# Side-chain substitutions in a minibinder against an actinomycete VOC family protein

A surface that mixes charged and nonpolar groups poses a chemical problem: a binder must cover the nonpolar parts while compensating the polar ones for the water they lose. The site considered here, on a VOC family protein from Actinomycetes, spreads such a mixture across strands, loops and a helix.

Target sequence: MILKTYARLWADDLTTALPLLERLTGKCPDLQFAFDEIELAAIGDFLVIAGPAEERARYAHATATVIVSDLDQARAALDEAGAEVTREESTSATGRFFYARHRGGVEAEYVEWKQEVRRQVLGA

Starting binder sequence: SENVEEVERIMREAEEEAGGDPEAMFNIIISLLYRHAATLEKPVRKALRKQAFELQLEYNEIRDSMSDEELRAFFRRRGEKIKEALREAEAQ

Here is the predicted structure of the unmutated complex.
């Protein structure tokens, strides 16, 4: 089950990207974290991905981050639909993830959050 | 060290800017910790990012069950824990 979908935004750093989003959404970020050489912030329906352009480029092919309740179930559904896993499952501070390209070329990140992260953002 | 002093400044500035309000303190602390971490070399950067993330998760577990004074004390305890973690990372 999809729990939340983020549109991805790329920036040089969070300091310059977040103020406008905070004003437009009326919210502070729900979650901030880092992975490798990038920093990320979830705010409203956006996931801001910040860092050097070279480092961000590793993630630039995906347009969305999709939070799911069960990553194995999502993987199975994607495989059955003929999607291609473009980055095999790994872990981050927030949980388990992989990337997949759908038929038609759209690529997205699929994430199953750790329970405590899910409670922080979604309340459950 | 400069990093220990910066964490002390971050915690102090957050409380001052927030007027002691824990939710505002939390948002300021998280923002400033990640901003500082981005300026650091990898070993110390990794340690600070780990501490900021753990603070974030723990605050959200306790914020509905603790008084404002208890939450302010939580931030002070976390500030000390972060400084210790940075000293350890710098020694490596």
């Amino acid at each position: 089950m999809i729990l939340k979908t983020y549109a991805r935004l790329w920036a040089d750093d969070l300091t310059t990207a977040l103020p406008l989003l905070e004003r437009l959404t009326g919210k502070c970020p729900d979650l901030q974290f880092a992975f490798d050489e990038i920093e990320l912030a979830a705010i409203g329906d956006f996931l801001v991905i910040a860092g050097p352009a070279e480092e961000r480029a590793r993630y630039a092919h995906a347009t969305a981050t999709v939070i799911v309740s069960d990553l194995d179930q999502a993987r199975a559904a994607l495989d059955e639909a003929g999607a291609e896993v473009t980055r095999e499952e790994s872990t981050s501070a927030t949980g388990r993830f992989f990337y997949a390209r759908h038929r038609g070329g759209v690529e997205a990140e699929y994430v199953e959050w750790k329970q405590e992260v899910r409670r922080q953002v979604l309340g459950a | 060290s400069e990093n220990v002093e910066e964490v002390e400044r971050i915690m102090r500035e957050a409380e001052e800017e927030a007027g002691g309000d824990p939710e505002a303190m939390f948002n300021i602390i998280i923002s400033l910790l990640y901003r500082h971490a981005a300026t650091l070399e990898k070993p110390v950067r990794k340690a600070l990012r780990k501490q900021a993330f753990e603070l974030q998760l723990e605050y959200n577990e306790i914020r509905d069950s603790m008084s404002d004074e208890e939450l302010r004390a939580f931030f002070r305890r976390r500030g000390e824990k972060i400084k210790e973690a940075l000293r350890e990372a710098e020694a490596q």

The 92-residue minibinder meets the site with its second and third helices. Each trial is compared with the current lead, the best design up to that point. All structures, and all judgments of whether binding rises, falls or holds, come from computation rather than measurement.

## Trial 1: F53→L

Binder F53, in helix 3, rests against target F33, A93 and T94. It seems from the prediction that F53→L, when placed in the starting design, is highly unfavorable to binding. No reliable pose emerges. Leucine is also hydrophobic, but probably cannot reproduce the broad, flat surface of the ring.

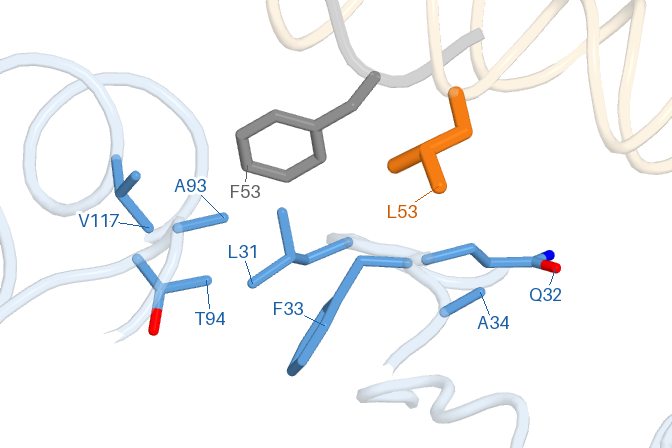
F53→L near target F33, A93 and T94, with the old side chain gray, the new one orange and target residues blue. Here and below, any dashes link polar atoms that lie close in one sampled model; the text counts only contacts that most of the models share.

## Trial 2: K42→E/Q56→M

In helix 3, binder K42 forms a salt bridge with target E37, while binder Q56 touches target L31 and hydrogen-bonds to the target's Q120 and Q32 backbone. The K42→E/Q56→M variant is predicted to bind far less tightly than the current lead. Its placement is uncertain, and either charge repulsion or lost hydrogen bonding could be responsible.

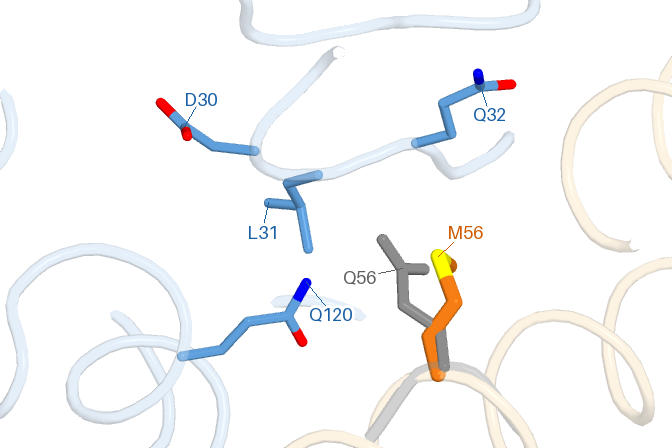
Q56→M, overlaid on the earlier pose, near target L31, Q32 and Q120.

## Trial 3: I30→R/A38→K

In helix 2, binder I30 lies against target Q32, and binder A38 only grazes target E39. Against the target, I30→R/A38→K makes for a much better predicted binder, which becomes the current lead.

Binder R30 touches target P29 and Q32 and hydrogen-bonds to the P29 backbone. Binder K38 lies along target E39 and forms a salt bridge with target D13. Long cationic side chains plausibly reach polar partners that the shorter, nonpolar ones could not use, although neither substitution can be credited separately. The gain comes even though binder Y34 loses contact with target E39 and binder Q56 its hydrogen bond to target Q120.

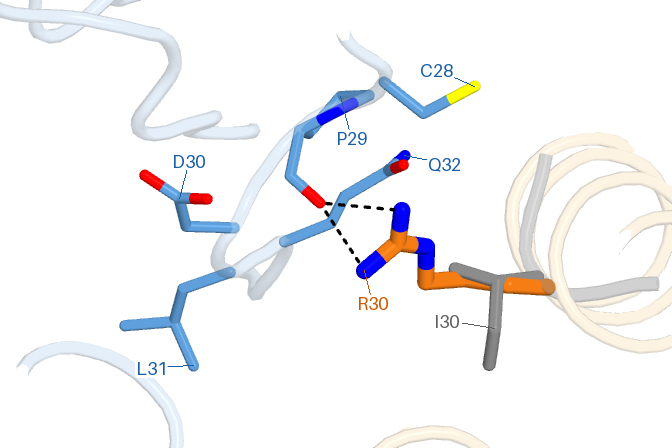
I30→R near target P29 and Q32.

## Trial 4: R30→M

Methionine replaces binder R30, the hydrogen-bond partner of the target's P29 backbone. The binder with R30→M is expected to bind much less avidly than the current lead. M30 merely brushes target Q32, and a restored hydrogen bond between binder Q56 and target Q120 does not compensate. Length and flexibility appear insufficient without arginine's charged, hydrogen-donating tip.

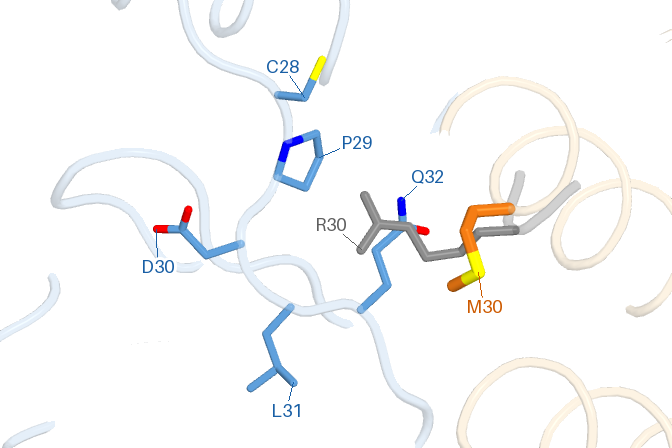
R30→M near target P29 and Q32.

## Trial 5: K38→H/F53→W

Binder K38 pairs with target D13, and binder F53 sits among target L31, F33, A93 and T94. With K38→H/F53→W, predicted binding goes down sharply. No dependable pose is found. Tryptophan may be too bulky, while histidine, shorter than lysine and mostly neutral, may forfeit the salt bridge.

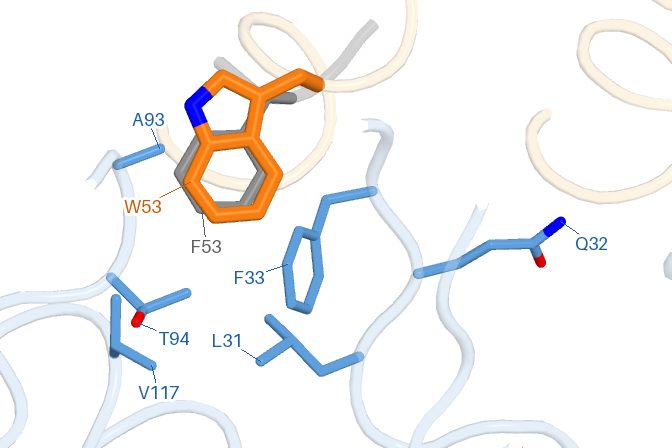
F53→W among target L31, F33, A93 and T94.

## Trial 6: F53→R/Q56→M

Binder F53 covers the patch around target F33, and binder Q56, a helical turn away, bonds to the target's Q32 backbone. F53→R/Q56→M makes computed binding much weaker. The complex is poorly defined, but burying a charge and removing a backbone partner could each be costly.

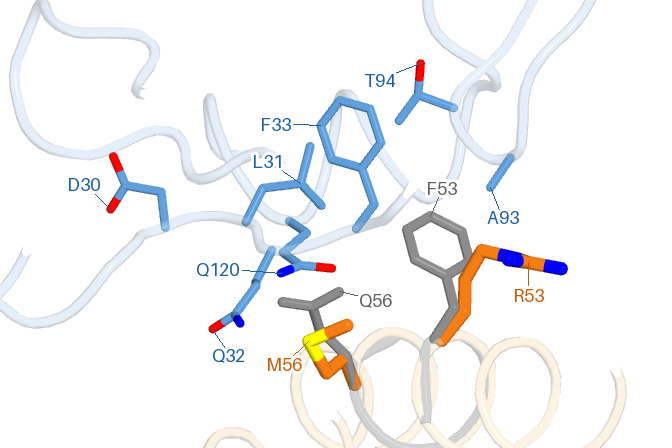
F53→R/Q56→M, overlaid on the earlier pose, near target L31, Q32 and F33.

## Trial 7: Q56→Y

Binder Q56 touches target L31 as well as bonding to the target's Q32 backbone. Placed in the current lead, Q56→Y seems strongly unfavorable to predicted binding. The variant cannot be positioned with confidence. A rigid ring probably cannot put its hydroxyl where the glutamine amide meets the strand.

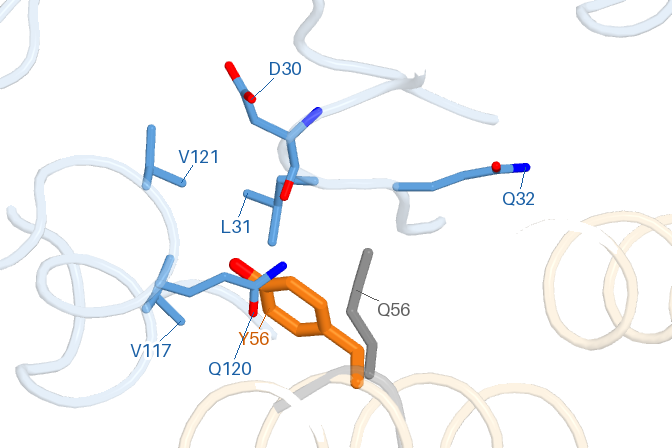
Q56→Y, overlaid on the earlier pose, near target L31, Q32 and Q120.

## Trial 8: L57→S

Binder L57, in helix 3, leans on E116 and V117 of the target helix. Taken alone, the L57→S variant is predicted to bind far less tightly than the current lead. S57 makes only glancing contact, now with target C28 and P29. This suggests that the binder shifts once leucine's nonpolar bulk no longer supports it against the helix.

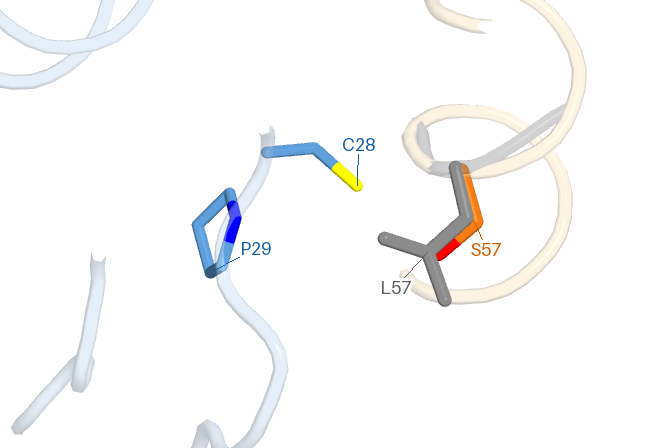
L57→S near target C28 and P29, with the old binder overlaid on the new pose.

## Trial 9: Q56→S

Serine replaces binder Q56, which reaches target L31 and the target's Q32 backbone. Against the target, Q56→S makes for a much worse predicted binder, with no trustworthy pose. Serine can hydrogen-bond but is probably too short, so this position appears to require reach as well as polarity.

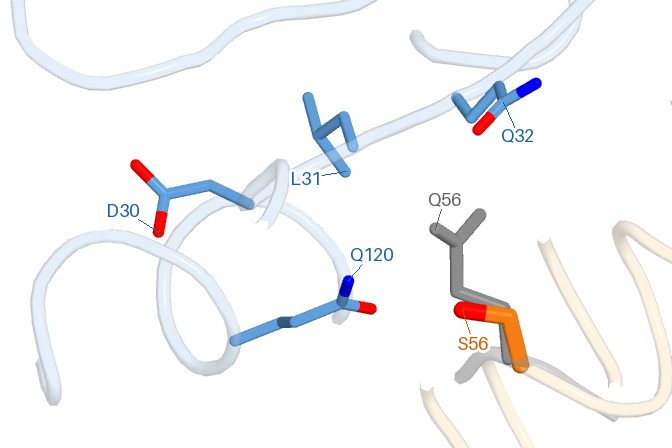
Q56→S near target L31 and Q32.

## Trial 10: K42→H/F53→Y

Binder K42 now only skims target E37, whereas binder F53 remains seated against target L31, F33, A93 and T94. The binder with K42→H/F53→Y is expected to bind far less avidly than the current lead. Its pose is unresolved. The added hydroxyl may be buried without a partner, although a cost from histidine cannot be excluded.

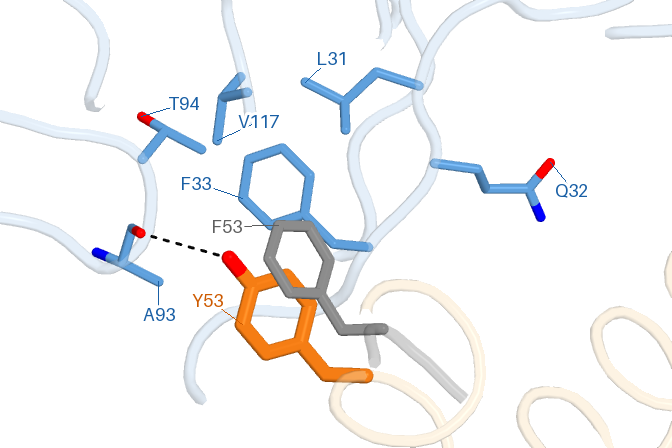
F53→Y among target L31, F33, A93 and T94.

## Trial 11: V4→P/Y34→F

Binder V4, in helix 1, has no lasting target contact. Binder Y34, in helix 2, lies against target Q32 and F33 and hydrogen-bonds to the Q32 backbone. With V4→P/Y34→F, predicted binding goes up, and both substitutions are carried forward.

Binder F34 keeps the packing without the hydrogen bond, binder P4 makes no persistent contact, and binder R49 loses its bond to the target's D36 backbone. These contacts do not explain the gain. The hydroxyl may not have repaid its desolvation, or proline may affect the start of helix 1.

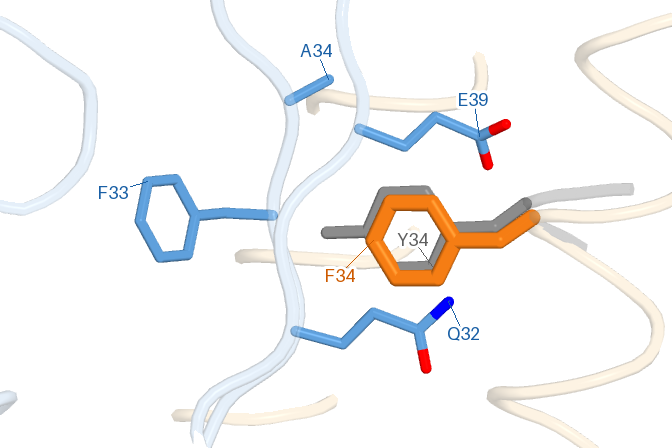
Y34→F near target Q32 and F33.

## Trial 12: R30→L/K38→L

In the current lead, binder R30 bonds to the target's P29 backbone and binder K38 forms a salt bridge with target E39. R30→L/K38→L makes modelled binding much weaker. L30 scarcely reaches target Q32, and L38 touches target E39 without pairing charges. Losing these polar interactions probably outweighs the recovered bond from binder R49 to target D36.

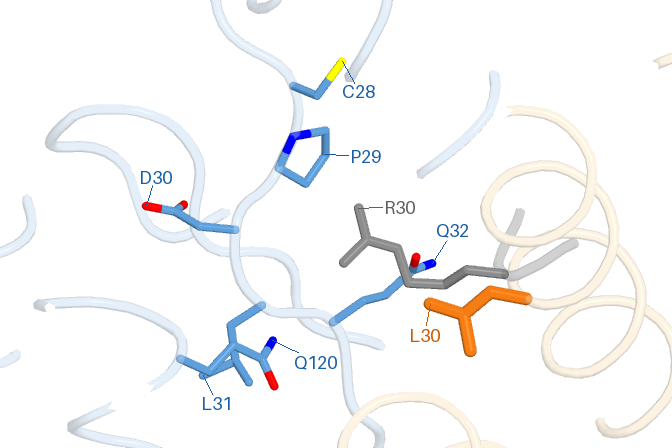
R30→L near target P29, D30 and Q32.

## Trial 13: N3→E/R30→L

Binder N3, in helix 1, makes no consistent target contact, while binder R30 engages target P29 and Q32. In the current lead, N3→E/R30→L seems very unfavorable to computed binding. Neither new residue holds a target contact, though binder R49 again bonds to target D36. Arginine's removal is the likelier cause, given the result with methionine.

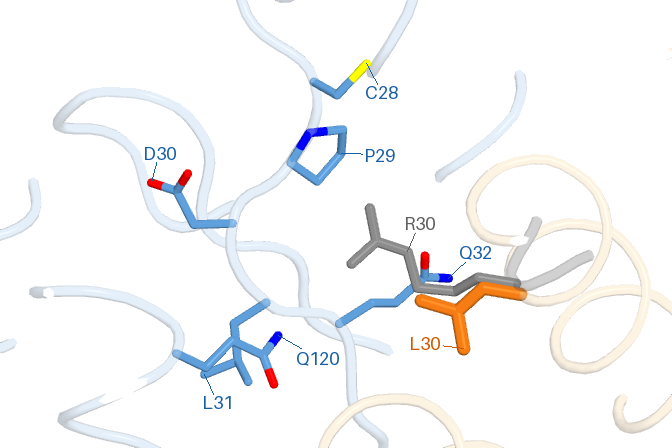
R30→L beside target residues C28 to Q32.

## Trial 14: R30→W/F53→V

Binder R30 meets the target's P29 backbone, and binder F53 covers target F33, A93 and T94. The R30→W/F53→V variant is predicted to bind far less tightly than the current lead. No convincing arrangement emerges. Tryptophan lacks arginine's charge and flexibility, and valine probably underfills the space left by phenylalanine.

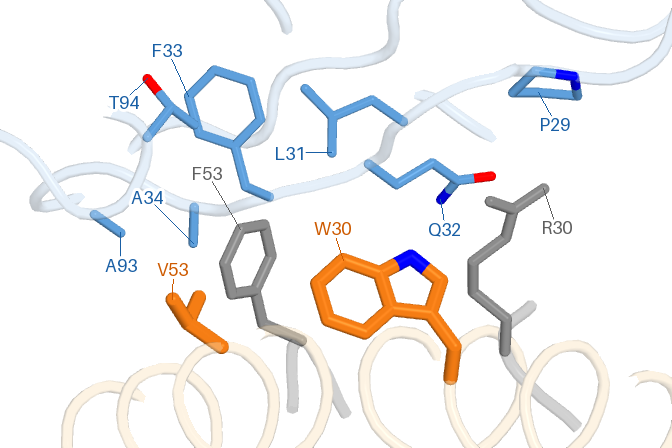
R30→W/F53→V near target P29, Q32, F33 and A93.

## Trial 15: F34→V/R45→N

Binder F34 rests on target Q32 and F33, and binder R45, in helix 3, forms a salt bridge with target E37. F34→V/R45→N makes for a much poorer predicted binder against this target. Its orientation is uncertain, and the costs of a smaller packing surface and a lost charge pair, both plausible, cannot be separated.

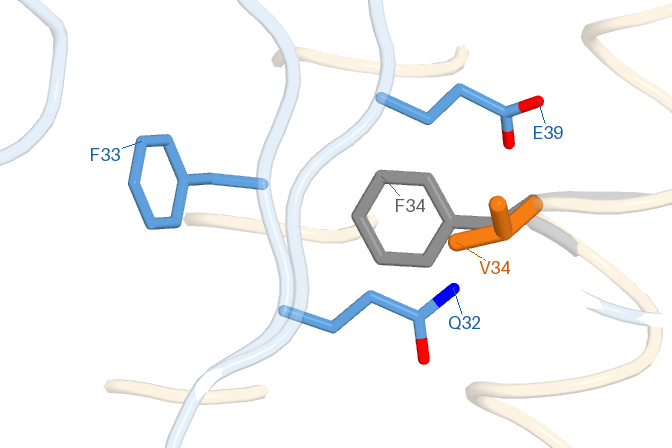
F34→V, overlaid on the earlier pose, near target Q32, F33 and E39.

## Trial 16: K38→N/F53→V

Binder K38 pairs with target E39, and binder F53 contacts the patch around target F33. The binder with K38→N/F53→V should, by prediction, bind much less avidly than the current lead. It has no reliable pose. Asparagine is uncharged, while valine is small and less suited to helices, so both may contribute.

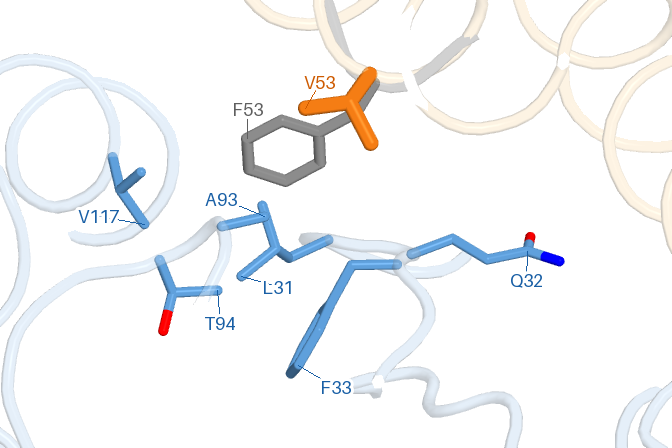
F53→V, overlaid on the earlier pose, near target F33, A93 and T94.

## Trial 17: N27→L/E61→D

Binder N27, in helix 2, touches target C28, and binder E61, in helix 3, forms a salt bridge with target R119. With N27→L/E61→D, computed binding falls steeply, and the pose becomes uncertain. Aspartate keeps the charge but may fall short of its partner, or leucine may fit poorly beside the target loop.

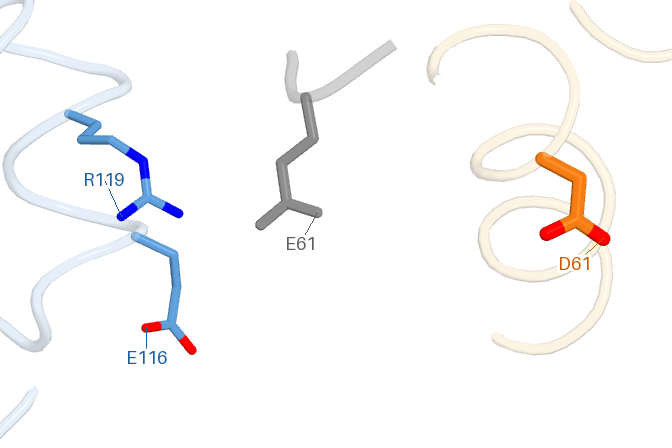
E61→D, overlaid on the earlier pose, near target E116 and R119.

## Trial 18: F53→T/L57→H

Binder F53 lies on target F33, A93 and T94, and binder L57 on target E116 and V117. F53→T/L57→H makes predicted binding far weaker. T53 only grazes target Q32 and F33, while H57 keeps target E116 but loses V117. Reduced nonpolar packing is the likely reason, even though binder R49 regains its bond to target D36.

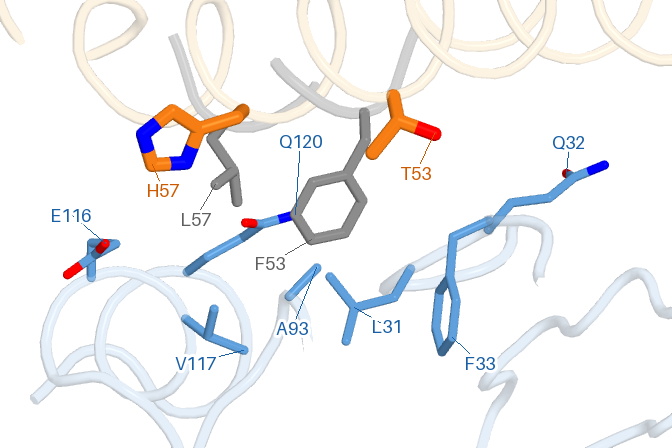
F53→T/L57→H near target Q32, F33, E116 and V117.

## Trial 19: N60→Y

Binder N60, in helix 3, touches target Q120. It seems from the prediction that N60→Y, when placed in the current lead, is favorable to binding, and it is retained.

Binder Y60 lies against target D30 and Q120 and hydrogen-bonds to the backbone of target P29 and D30. Tyrosine apparently spans the gap, its ring supplying packing and its hydroxyl reaching the main chain. Elsewhere, binder R49 bonds to the target's D36 backbone, and target Q120 gains a hydrogen bond with binder E61 while losing contact with binder Q56.

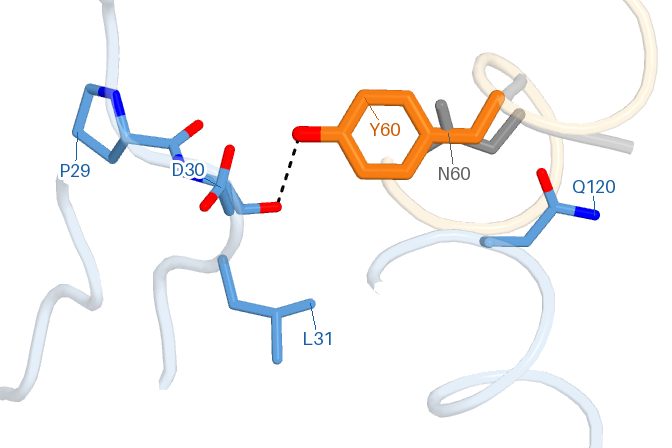
N60→Y near target P29, D30 and Q120.

## The design with V4→P/I30→R/Y34→F/A38→K/N60→Y

The lead after trial 19 is the best design overall. It is predicted to bind far better than the starting design, and its interface is modelled with confidence.

Final binder sequence: SENPEEVERIMREAEEEAGGDPEAMFNIIRSLLFRHAKTLEKPVRKALRKQAFELQLEYYEIRDSMSDEELRAFFRRRGEKIKEALREAEAQ

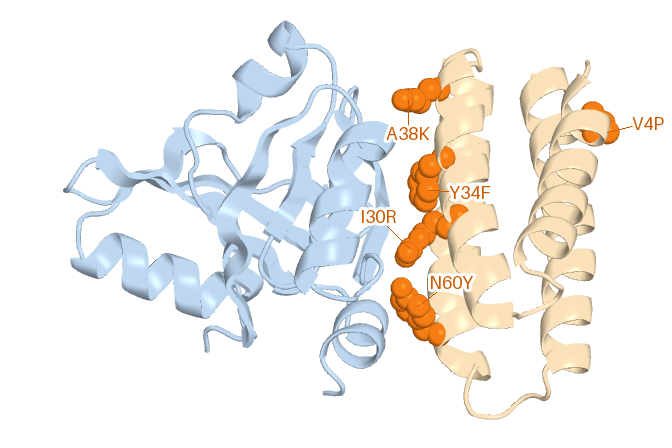
The final complex, with the target pale blue, the binder pale orange and side chains that differ from the start as orange spheres.

## What the target asks of a binder

The predictions favor nonpolar packing from helix 3, with binder F53 against target F33, A93 and T94, and binder L57 against the target helix. Every variant lacking F53 fares much worse, although only leucine is tested alone. At binder position 34, an aromatic ring appears sufficient without a hydroxyl.

Around this packing, the predictions favor side chains long enough to hydrogen-bond to the target's backbone between P29 and Q32: arginine at binder position 30, glutamine at 56 and tyrosine at 60, each supported by a single-substitution trial. Complementary charges complete the modelled interface, pairing binder K38 with target D13 and E39, binder R45 with target E37, and binder E61 with target R119, though the evidence for these comes only from paired substitutions.

The changes to avoid, on these predictions, are a nonpolar residue at binder position 30, a departure from phenylalanine at 53, loss of the amide at 56 and a small polar residue at 57.